# Mutating a minibinder against a cyclic nucleotide-gated potassium channel

The target is a bacterial cyclic nucleotide-gated potassium channel.

Target sequence: MSDIEKILPKLKTISLFKAFAEDEASLRKLASIMEIRKFAAGDRIIGEGEQGDNMFILSKGSVSVEKRTLKDDSYTVVKLVESMNVFFGELALMDDDVRSATVLAESDCECFSIRKADFERLGDENPVIGLKVTREIAKILGARLRNSSRDNIILFEALVSEIEDVE

Starting binder sequence: MKFSEETKRRARERLREFERLAEKYQDAYIAQEFANLFLSFLRKEFAEDEDLQAVLDYYSAEIYFAESLEEIIELFREFVEVVDNN

Modelled complex:
Amino acid sequence: MSDIEKILPKLKTISLFKAFAEDEASLRKLASIMEIRKFAAGDRIIGEGEQGDNMFILSKGSVSVEKRTLKDDSYTVVKLVESMNVFFGELALMDDDVRSATVLAESDCECFSIRKADFERLGDENPVIGLKVTREIAKILGARLRNSSRDNIILFEALVSEIEDVE
Amino acid sequence: MKFSEETKRRARERLREFERLAEKYQDAYIAQEFANLFLSFLRKEFAEDEDLQAVLDYYSAEIYFAESLEEIIELFREFVEVVDNN
């Protein structure tokens, strides 16, 4: 089985590519620039604060999403499994991405990876594909921008909660 | 599945804390982040309670994908109800 035939079924489930639900030819072009990556349980797929130039789609296994607290400790935001049809690191396709959370393999994992440069080339050669994917990422960016000021409130209240527990 | 009285007490305390903040800010994104954070505190506090970890895993995922403030509040309340009743 070719890598494209392995990748293609998962792409049909990913919301980032929903514009191509009836366009298998475009999905095949997207699959053609993906790399299959394997991670062992305990591996760090993305590290908070690191620069990244690729995004990932979880194909097999489970991951945890973790963020640092102000005490140099970390907390698990969520555990995600392949059946949840999740992707992460997509901001890297648009620009330099400083990772905002750590993604750890909780089990042996398989991911499909897209590098920024390969996505840019695909979009240059296939402008409609580039436009539709970029439009979906822009919606994600818009939501993140609207939420950025709220992160300071969350940080403040987490500190207040910890002080009250110590009392 | 059985939970200690200390686990139940701490879950209820986190719910009260969460409800206060959800009422104060009236914002789905803020509520979602506080819910995940407070559930994470319980993960750490009771790391050796495998039954609680499974319940936390389920509700943290449901909350992570929730889209409205009302849904997030209901999910946190359901989590505490499951803990209280077992």
């Amino acid at each position: 089985m070719s890598d494209i035939e392995k990748i293609l079924p998962k792409l049909k489930t990913i919301s980032l590519f929903k514009a191509f639900a009836e366009d298998e030819a475009s999905l095949r072009k997207l699959a053609s620039i993906m790399e299959i990556r394997k991670f062992a349980a305990g591996d760090r797929i993305i590290g908070e604060g690191e620069q990244g130039d690729n995004m990932f789609i979880l194909s097999k296994g489970s991951v945890s999403v973790e963020k640092r607290t102000l005490k140099d400790d970390s907390y698990t935001v969520v555990k995600l499994v392949e059946s949840m049809n999740v992707f992460f690191g997509e901001l890297a396709l648009m620009d330099d991405d400083v990772r905002s959370a750590t993604v750890l393999a909780e089990s042996d994992c398989e991911c499909f990876s897209i590098r920024k440069a390969d996505f840019e080339r695909l979009g240059d050669e296939n402008p409609v594909i580039g436009l539709k994917v970029t439009r979906e990422i822009a919606k994600i960016l818009g939501a993140r921008l609207r939420n950025s000021s709220r992160d300071n409130i969350i940080l403040f209240e987490a500190l207040v909660s910890e002080i009250e527990d110590v009392e | 599945m059985k939970f200690s009285e200390e686990t139940k007490r701490r879950a209820r305390e986190r719910l009260r804390e969460f409800e206060r903040l959800a009422e104060k800010y009236q914002d789905a994104y803020i509520a979602q982040e506080f819910a995940n954070l407070f559930l994470s505190f319980l993960r750490k506090e009771f790391a050796e309670d495998e039954d609680l970890q499974a319940v936390l895993d389920y509700y943290s995922a449901e909350i992570y994908f929730a889209e409205s403030l009302e849904e997030i509040i209901e999910l946190f309340r359901e989590f505490v109800e499951v803990v209280d009743n077992n």

All structures here, and all verdicts on whether a mutation helps, hurts or preserves binding, come from computation rather than measurement.

## Tyr25→Phe

Problem: What happens when Tyr25, in the binder's first helix, loses its hydroxyl?

Solution: Predicted binding is about unchanged, and the starting design remains the running best. Tyr25 lies against target Ile153 and Glu157 and hydrogen-bonds to the latter. Phenylalanine keeps no lasting contact, and the binder repositions, losing the Lys24 salt bridge to target Glu157. These losses do not explain the even result.

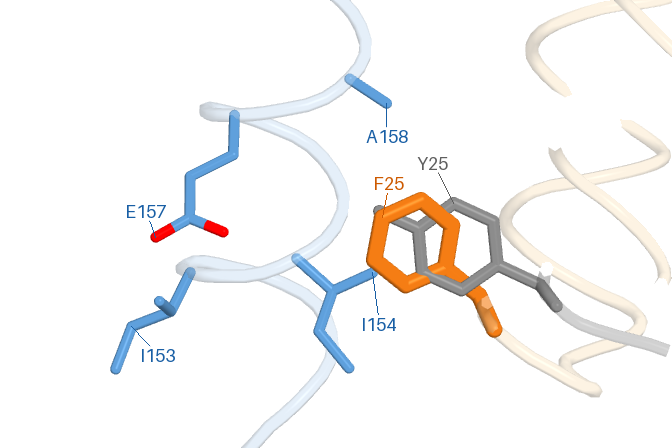
Tyr25→Phe near target Ile153, Ile154, Glu157 and Ala158, with the old side chain gray, the new one orange and target residues blue. Dashes in these pictures mark polar contacts in a single prediction; a bond that most other predictions lack is treated as absent in the text.

## Asn36→Leu

Problem: How does leucine compare with asparagine at position 36, in the second helix?

Solution: Predicted binding is greatly improved, making this candidate the running best. Both residues touch Val77 on a target strand. A nonpolar side chain probably suits that valine better than an amide, which is costly to shield from water.

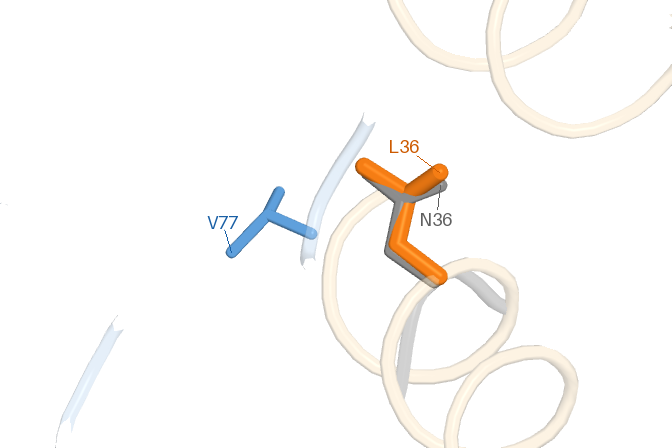
Asn36→Leu beside target Val77.

## Glu33→Lys and Asp57→Gly

Problem: What follows from replacing Glu33 in the second helix with lysine and Asp57 in the third with glycine?

Solution: The candidate is predicted to bind far worse and is set aside. Glu33 and Asp57 form salt bridges with target Lys67 and Lys79, respectively. The mutant cannot be placed reliably on the target. Losing these charge pairs is a plausible cause, but the mutations' effects cannot be separated.

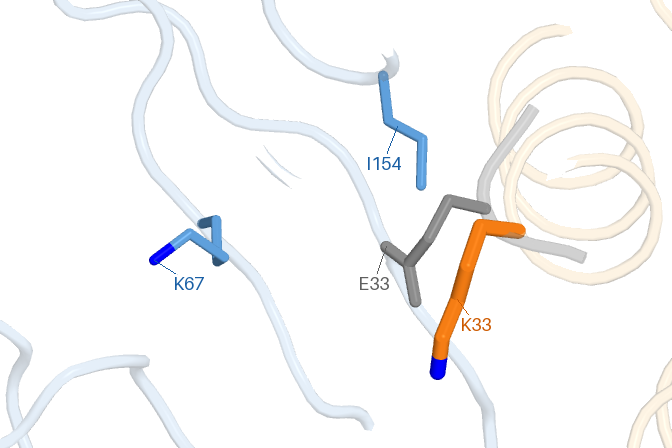
Glu33→Lys with target Lys67 and Ile154.

## Leu37→Phe

Problem: What does an aromatic ring do at position 37, in the second helix?

Solution: It is predicted to strengthen binding and joins Leu36 in the running best. Leucine touches target Tyr75, while phenylalanine also reaches Ala158, perhaps filling more of the space between target strand and helix. The gain comes despite losing the Asp57 salt bridge to target Lys79 and a Glu17 hydrogen bond to target Ser161.

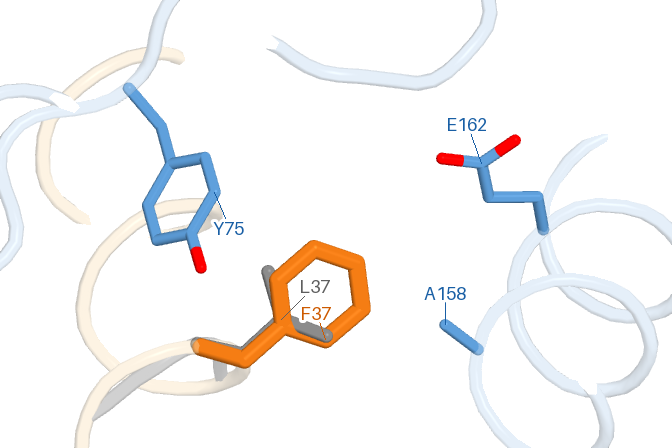
Leu37→Phe among target Tyr75, Ala158 and Glu162.

## Arg14→Tyr

Problem: How does tyrosine fare in place of Arg14, in the first helix?

Solution: Predicted binding is reduced, so arginine stays. Arg14 forms a salt bridge with target Asp165, whereas tyrosine finds no consistent partner. Binder Phe38 gains a contact with target Ile163, but this apparently does not make up for the charge pair.

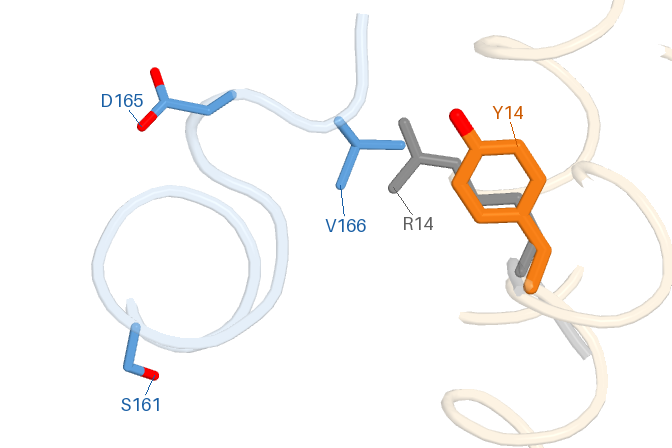
Arg14→Tyr near target Ser161, Asp165 and Val166.

## Tyr64→Asp

Problem: What is the effect of aspartate at position 64, in the third helix?

Solution: The candidate scores far below the running best and is dropped. Tyr64 covers target Val77, Val78 and Leu80, and with aspartate the model finds no dependable binding arrangement. A short, charged side chain is probably a poor match for this nonpolar patch.

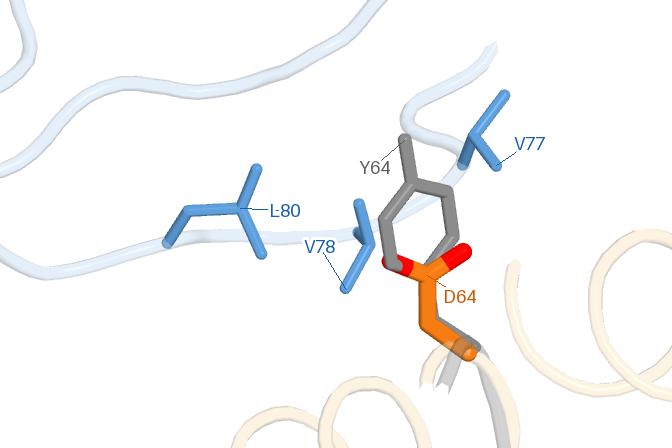
Tyr64→Asp, laid onto the earlier design's pose, with target Val77, Val78 and Leu80.

## Arg14→Phe and Glu33→Lys

Problem: How does phenylalanine at position 14 combine with lysine at 33?

Solution: The pair is predicted to weaken binding and is not kept. Phe14 gives up the salt bridge to target Asp165. Lys33 still touches target Ile154 but cannot pair with Lys67. Since tyrosine at 14 is unfavorable by itself, the cost of Lys33 remains uncertain.

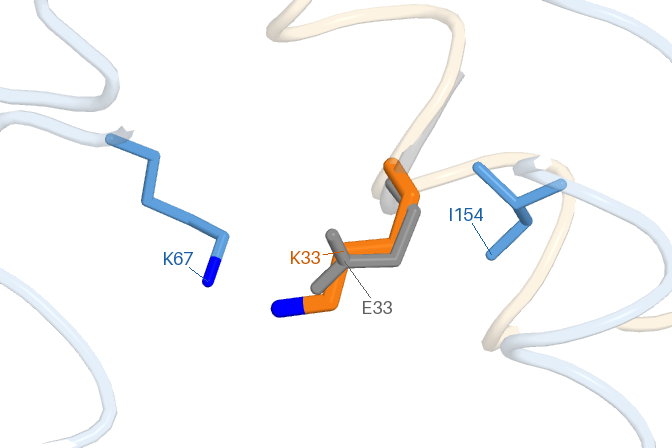
Glu33→Lys alongside target Lys67 and Ile154.

## Ser40→Ile and Phe41→His

Problem: What comes of putting isoleucine at 40 and histidine at 41, neighbors in the second helix?

Solution: Predicted binding is sharply reduced, and both mutations are discarded. Ser40 rests against target Tyr75, while Phe41 only grazes target Ser161, Glu162 and Asp165. The mutant's placement is uncertain. Branched isoleucine may crowd Tyr75, or histidine may be too polar, but neither is tested alone.

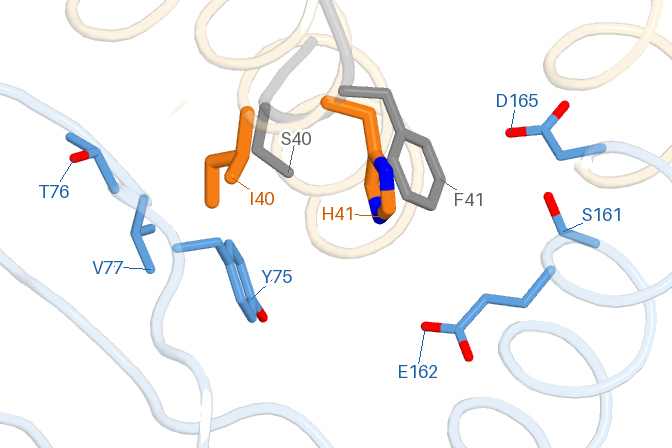
Ser40→Ile and Phe41→His, laid onto the earlier design's pose, with target Tyr75, Thr76, Val77, Ser161, Glu162 and Asp165.

## Glu13→Arg and Phe34→Leu

Problem: What results from arginine at 13 in the first helix together with leucine at 34 in the second?

Solution: The candidate is predicted to bind better and becomes the running best. Glu13 has no regular partner, whereas Arg13 forms a salt bridge with target Asp165. Leu34 keeps phenylalanine's contacts with target Ile154 and Glu157 but lets go of Ala158. Binder Phe37 and Phe41 now meet target Glu162. Better charge matching, a closer fit or both could be responsible.

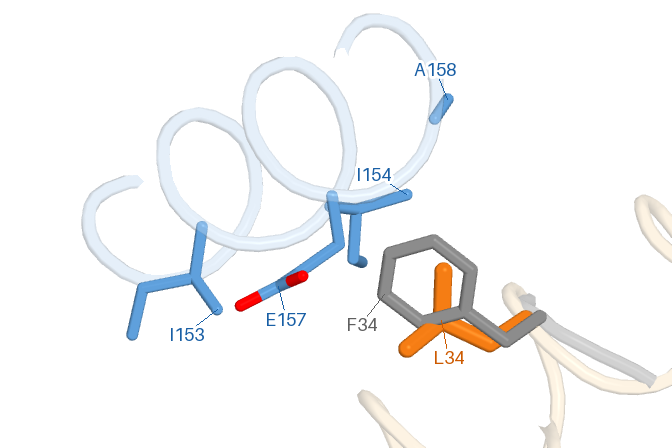
Phe34→Leu with target Ile153, Ile154, Glu157 and Ala158.

## Asp57→Lys

Problem: What does reversing the charge at position 57 do?

Solution: It is predicted to be very harmful, so aspartate stays. Asp57 still lies against target Lys79, even without a salt bridge. Lysine only brushes target Lys79 and Val81, and binder Phe65 loses contact with target Met84. Repulsion between the lysines may contribute.

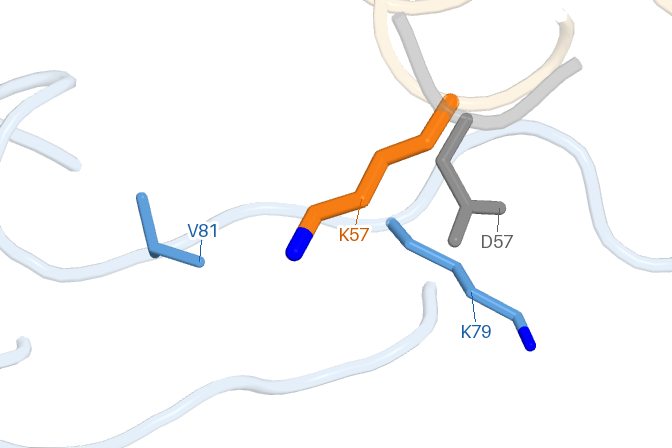
Asp57→Lys near target Lys79 and Val81.

## Asp57→Met

Problem: How does uncharged methionine fare at the same position?

Solution: This candidate also scores far below the running best and is dropped. Methionine trades aspartate's contact with target Lys79 for glancing ones with Lys79, Val81 and Met84. Repulsion therefore cannot explain both results, and the site seems to prefer a short, acidic side chain.

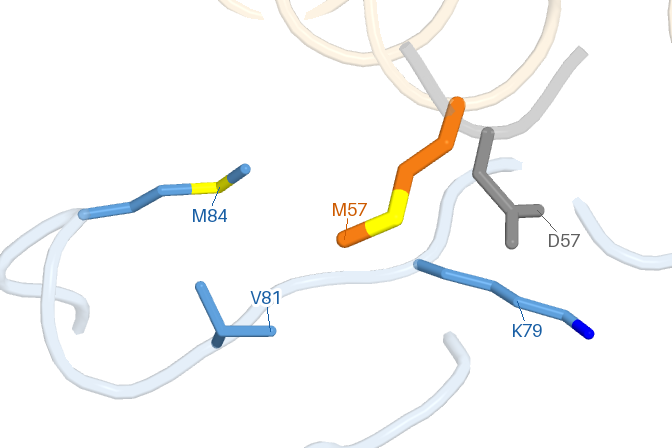
Asp57→Met near target Lys79, Val81 and Met84.

## Phe38→Ser

Problem: What happens when Phe38, in the second helix, shrinks to serine?

Solution: The mutation is predicted to be harmless, though no better, and the running best stands. The ring's contact with target Ser161 disappears, while binder Phe41 gains one with target Asp165. The ring appears to contribute little.

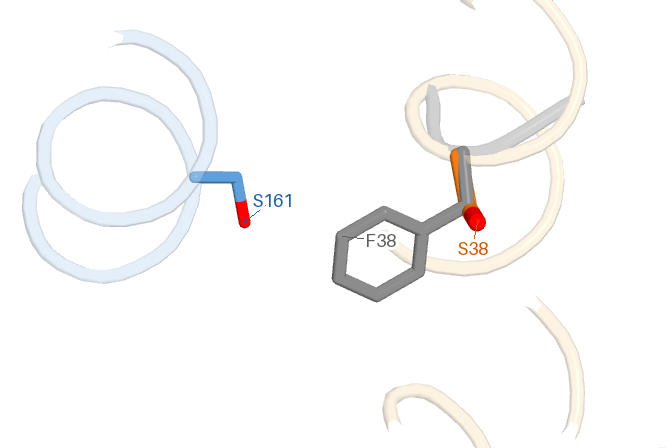
Phe38→Ser beside target Ser161.

## Phe38→Tyr

Problem: What does adding a hydroxyl to that ring do?

Solution: Predicted binding is essentially unchanged, so phenylalanine stays. Tyrosine keeps the contact with target Ser161 and adds a hydrogen bond to it. That bond may merely replace one with water.

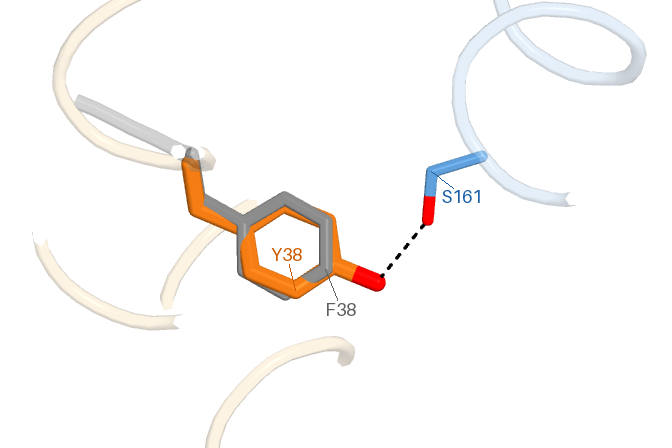
Phe38→Tyr beside target Ser161.

## Tyr25→Lys

Problem: How does lysine fare at position 25, facing target Glu157?

Solution: The candidate is predicted to bind worse and is set aside. Lysine loses tyrosine's hold on target Ile153 and Glu157 and only skims Leu155. The binder moves, breaking the salt bridges from Arg10, Arg13 and Arg14 to target Asp165. Phenylalanine's neutral result suggests that the ring matters more than the hydroxyl, though the contacts do not show why.

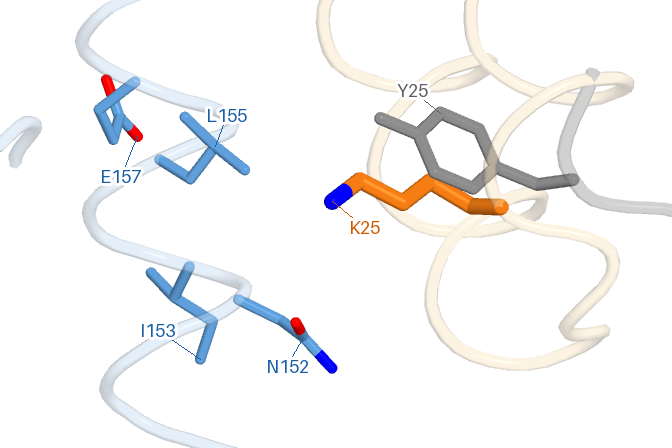
Tyr25→Lys near target Asn152, Ile153, Leu155 and Glu157.

## Leu36→Asn

Problem: What happens if position 36 returns to asparagine?

Solution: Predicted binding is reduced, and leucine is retained. Both residues again touch target Val77, supporting the inference that the nonpolar character of this contact is what counts.

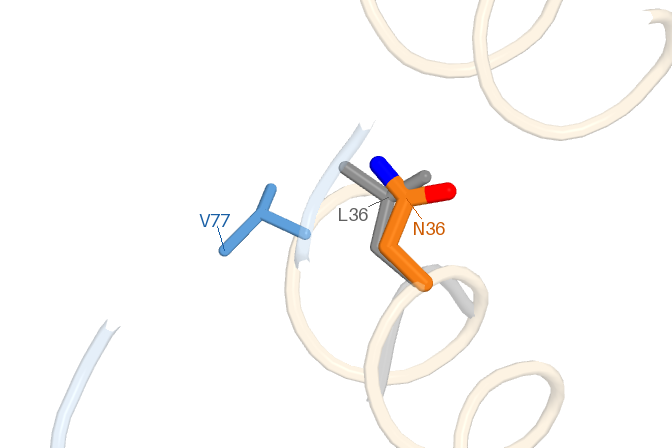
Leu36→Asn beside target Val77.

## Arg10→Tyr and Phe37→Val

Problem: What follows from tyrosine at 10, in the first helix, with valine at 37?

Solution: Together they are predicted to weaken binding greatly, and neither is kept. Tyr10 loses arginine's salt bridge to target Asp165, and binder Arg14 switches from that aspartate to a hydrogen bond with target Ser161. Val37 touches target Tyr75 but, unlike phenylalanine, falls short of Ala158 and Glu162. Lost charge pairing and lost bulk could both contribute.

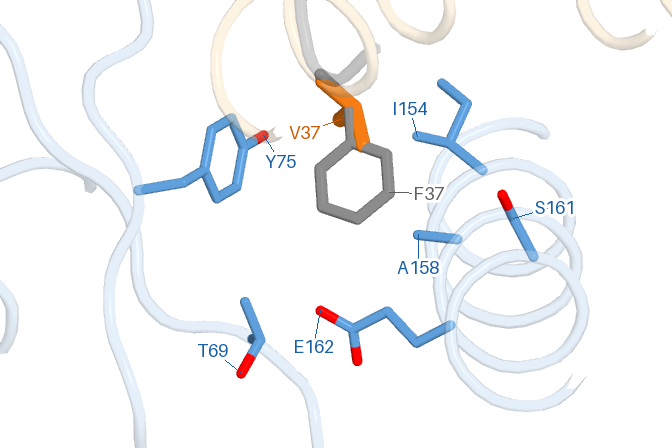
Phe37→Val among target Thr69, Tyr75, Ile154, Ala158, Ser161 and Glu162.

## Leu34→Trp and Ser40→Met

Problem: How does the second helix respond to tryptophan at 34 and methionine at 40?

Solution: The candidate scores far below the running best and is discarded. Leu34 sits against target Ile154 and Glu157, and Ser40 against Tyr75, but the mutant yields no trustworthy complex. Either larger side chain might crowd the interface.

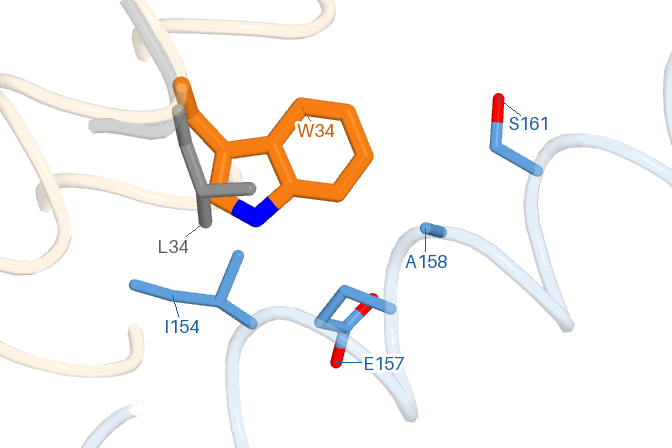
Leu34→Trp with target Ile154, Glu157, Ala158 and Ser161.

## Asp27→Ser

Problem: What does serine do in place of Asp27, in the loop after the first helix?

Solution: It is predicted to be harmful, so aspartate stays. Asp27 lies against target Arg150 and forms a salt bridge with it. Neutral serine hardly reaches that arginine, which probably explains the loss.

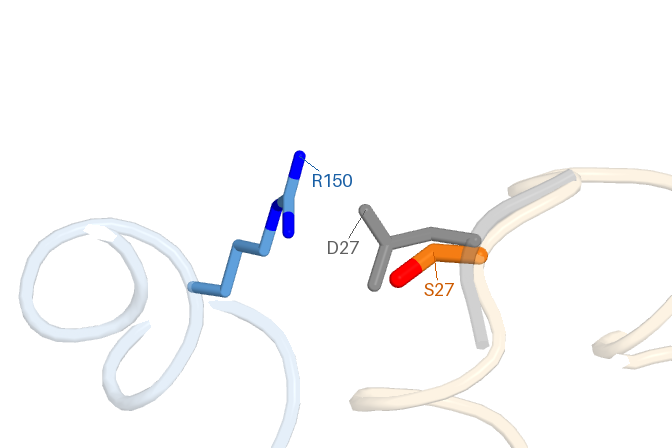
Asp27→Ser beside target Arg150.

## What this target wants from a binder

The best design overall carries Glu13→Arg, Phe34→Leu, Asn36→Leu and Leu37→Phe, and is predicted to bind far better than the start, with a confidently modelled interface.

Final binder sequence: MKFSEETKRRARRRLREFERLAEKYQDAYIAQELALFFLSFLRKEFAEDEDLQAVLDYYSAEIYFAESLEEIIELFREFVEVVDNN

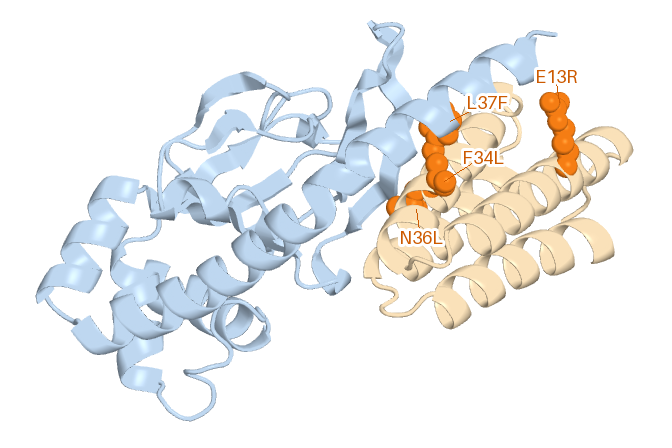
The whole final complex, with the target pale blue, the binder pale orange and the side chains that differ from the start as orange spheres.

The predictions favor nonpolar side chains against the target's strands: Leu36 on Val77, Tyr64 over Val77, Val78 and Leu80, and Phe37 reaching from Tyr75 across to the helix at Ala158. Along that helix, they favor an aromatic ring at binder position 25, near target Ile153 and Glu157.

They also favor complementary charges: Asp27 against target Arg150, a short acid at 57 beside target Lys79, and Arg14 against target Asp165. Arg10 and Arg13, which share that partner, and Glu33, which pairs with target Lys67, fit the pattern but are changed only alongside other mutations. Position 38 tolerates small and aromatic residues alike.

The predictions argue against asparagine at 36, aspartate at 64, lysine at 25, an aromatic residue at 14, and lysine or methionine at 57. Less certainly, because the evidence comes from paired mutations, they discourage shrinking 37 or enlarging 34 and 40.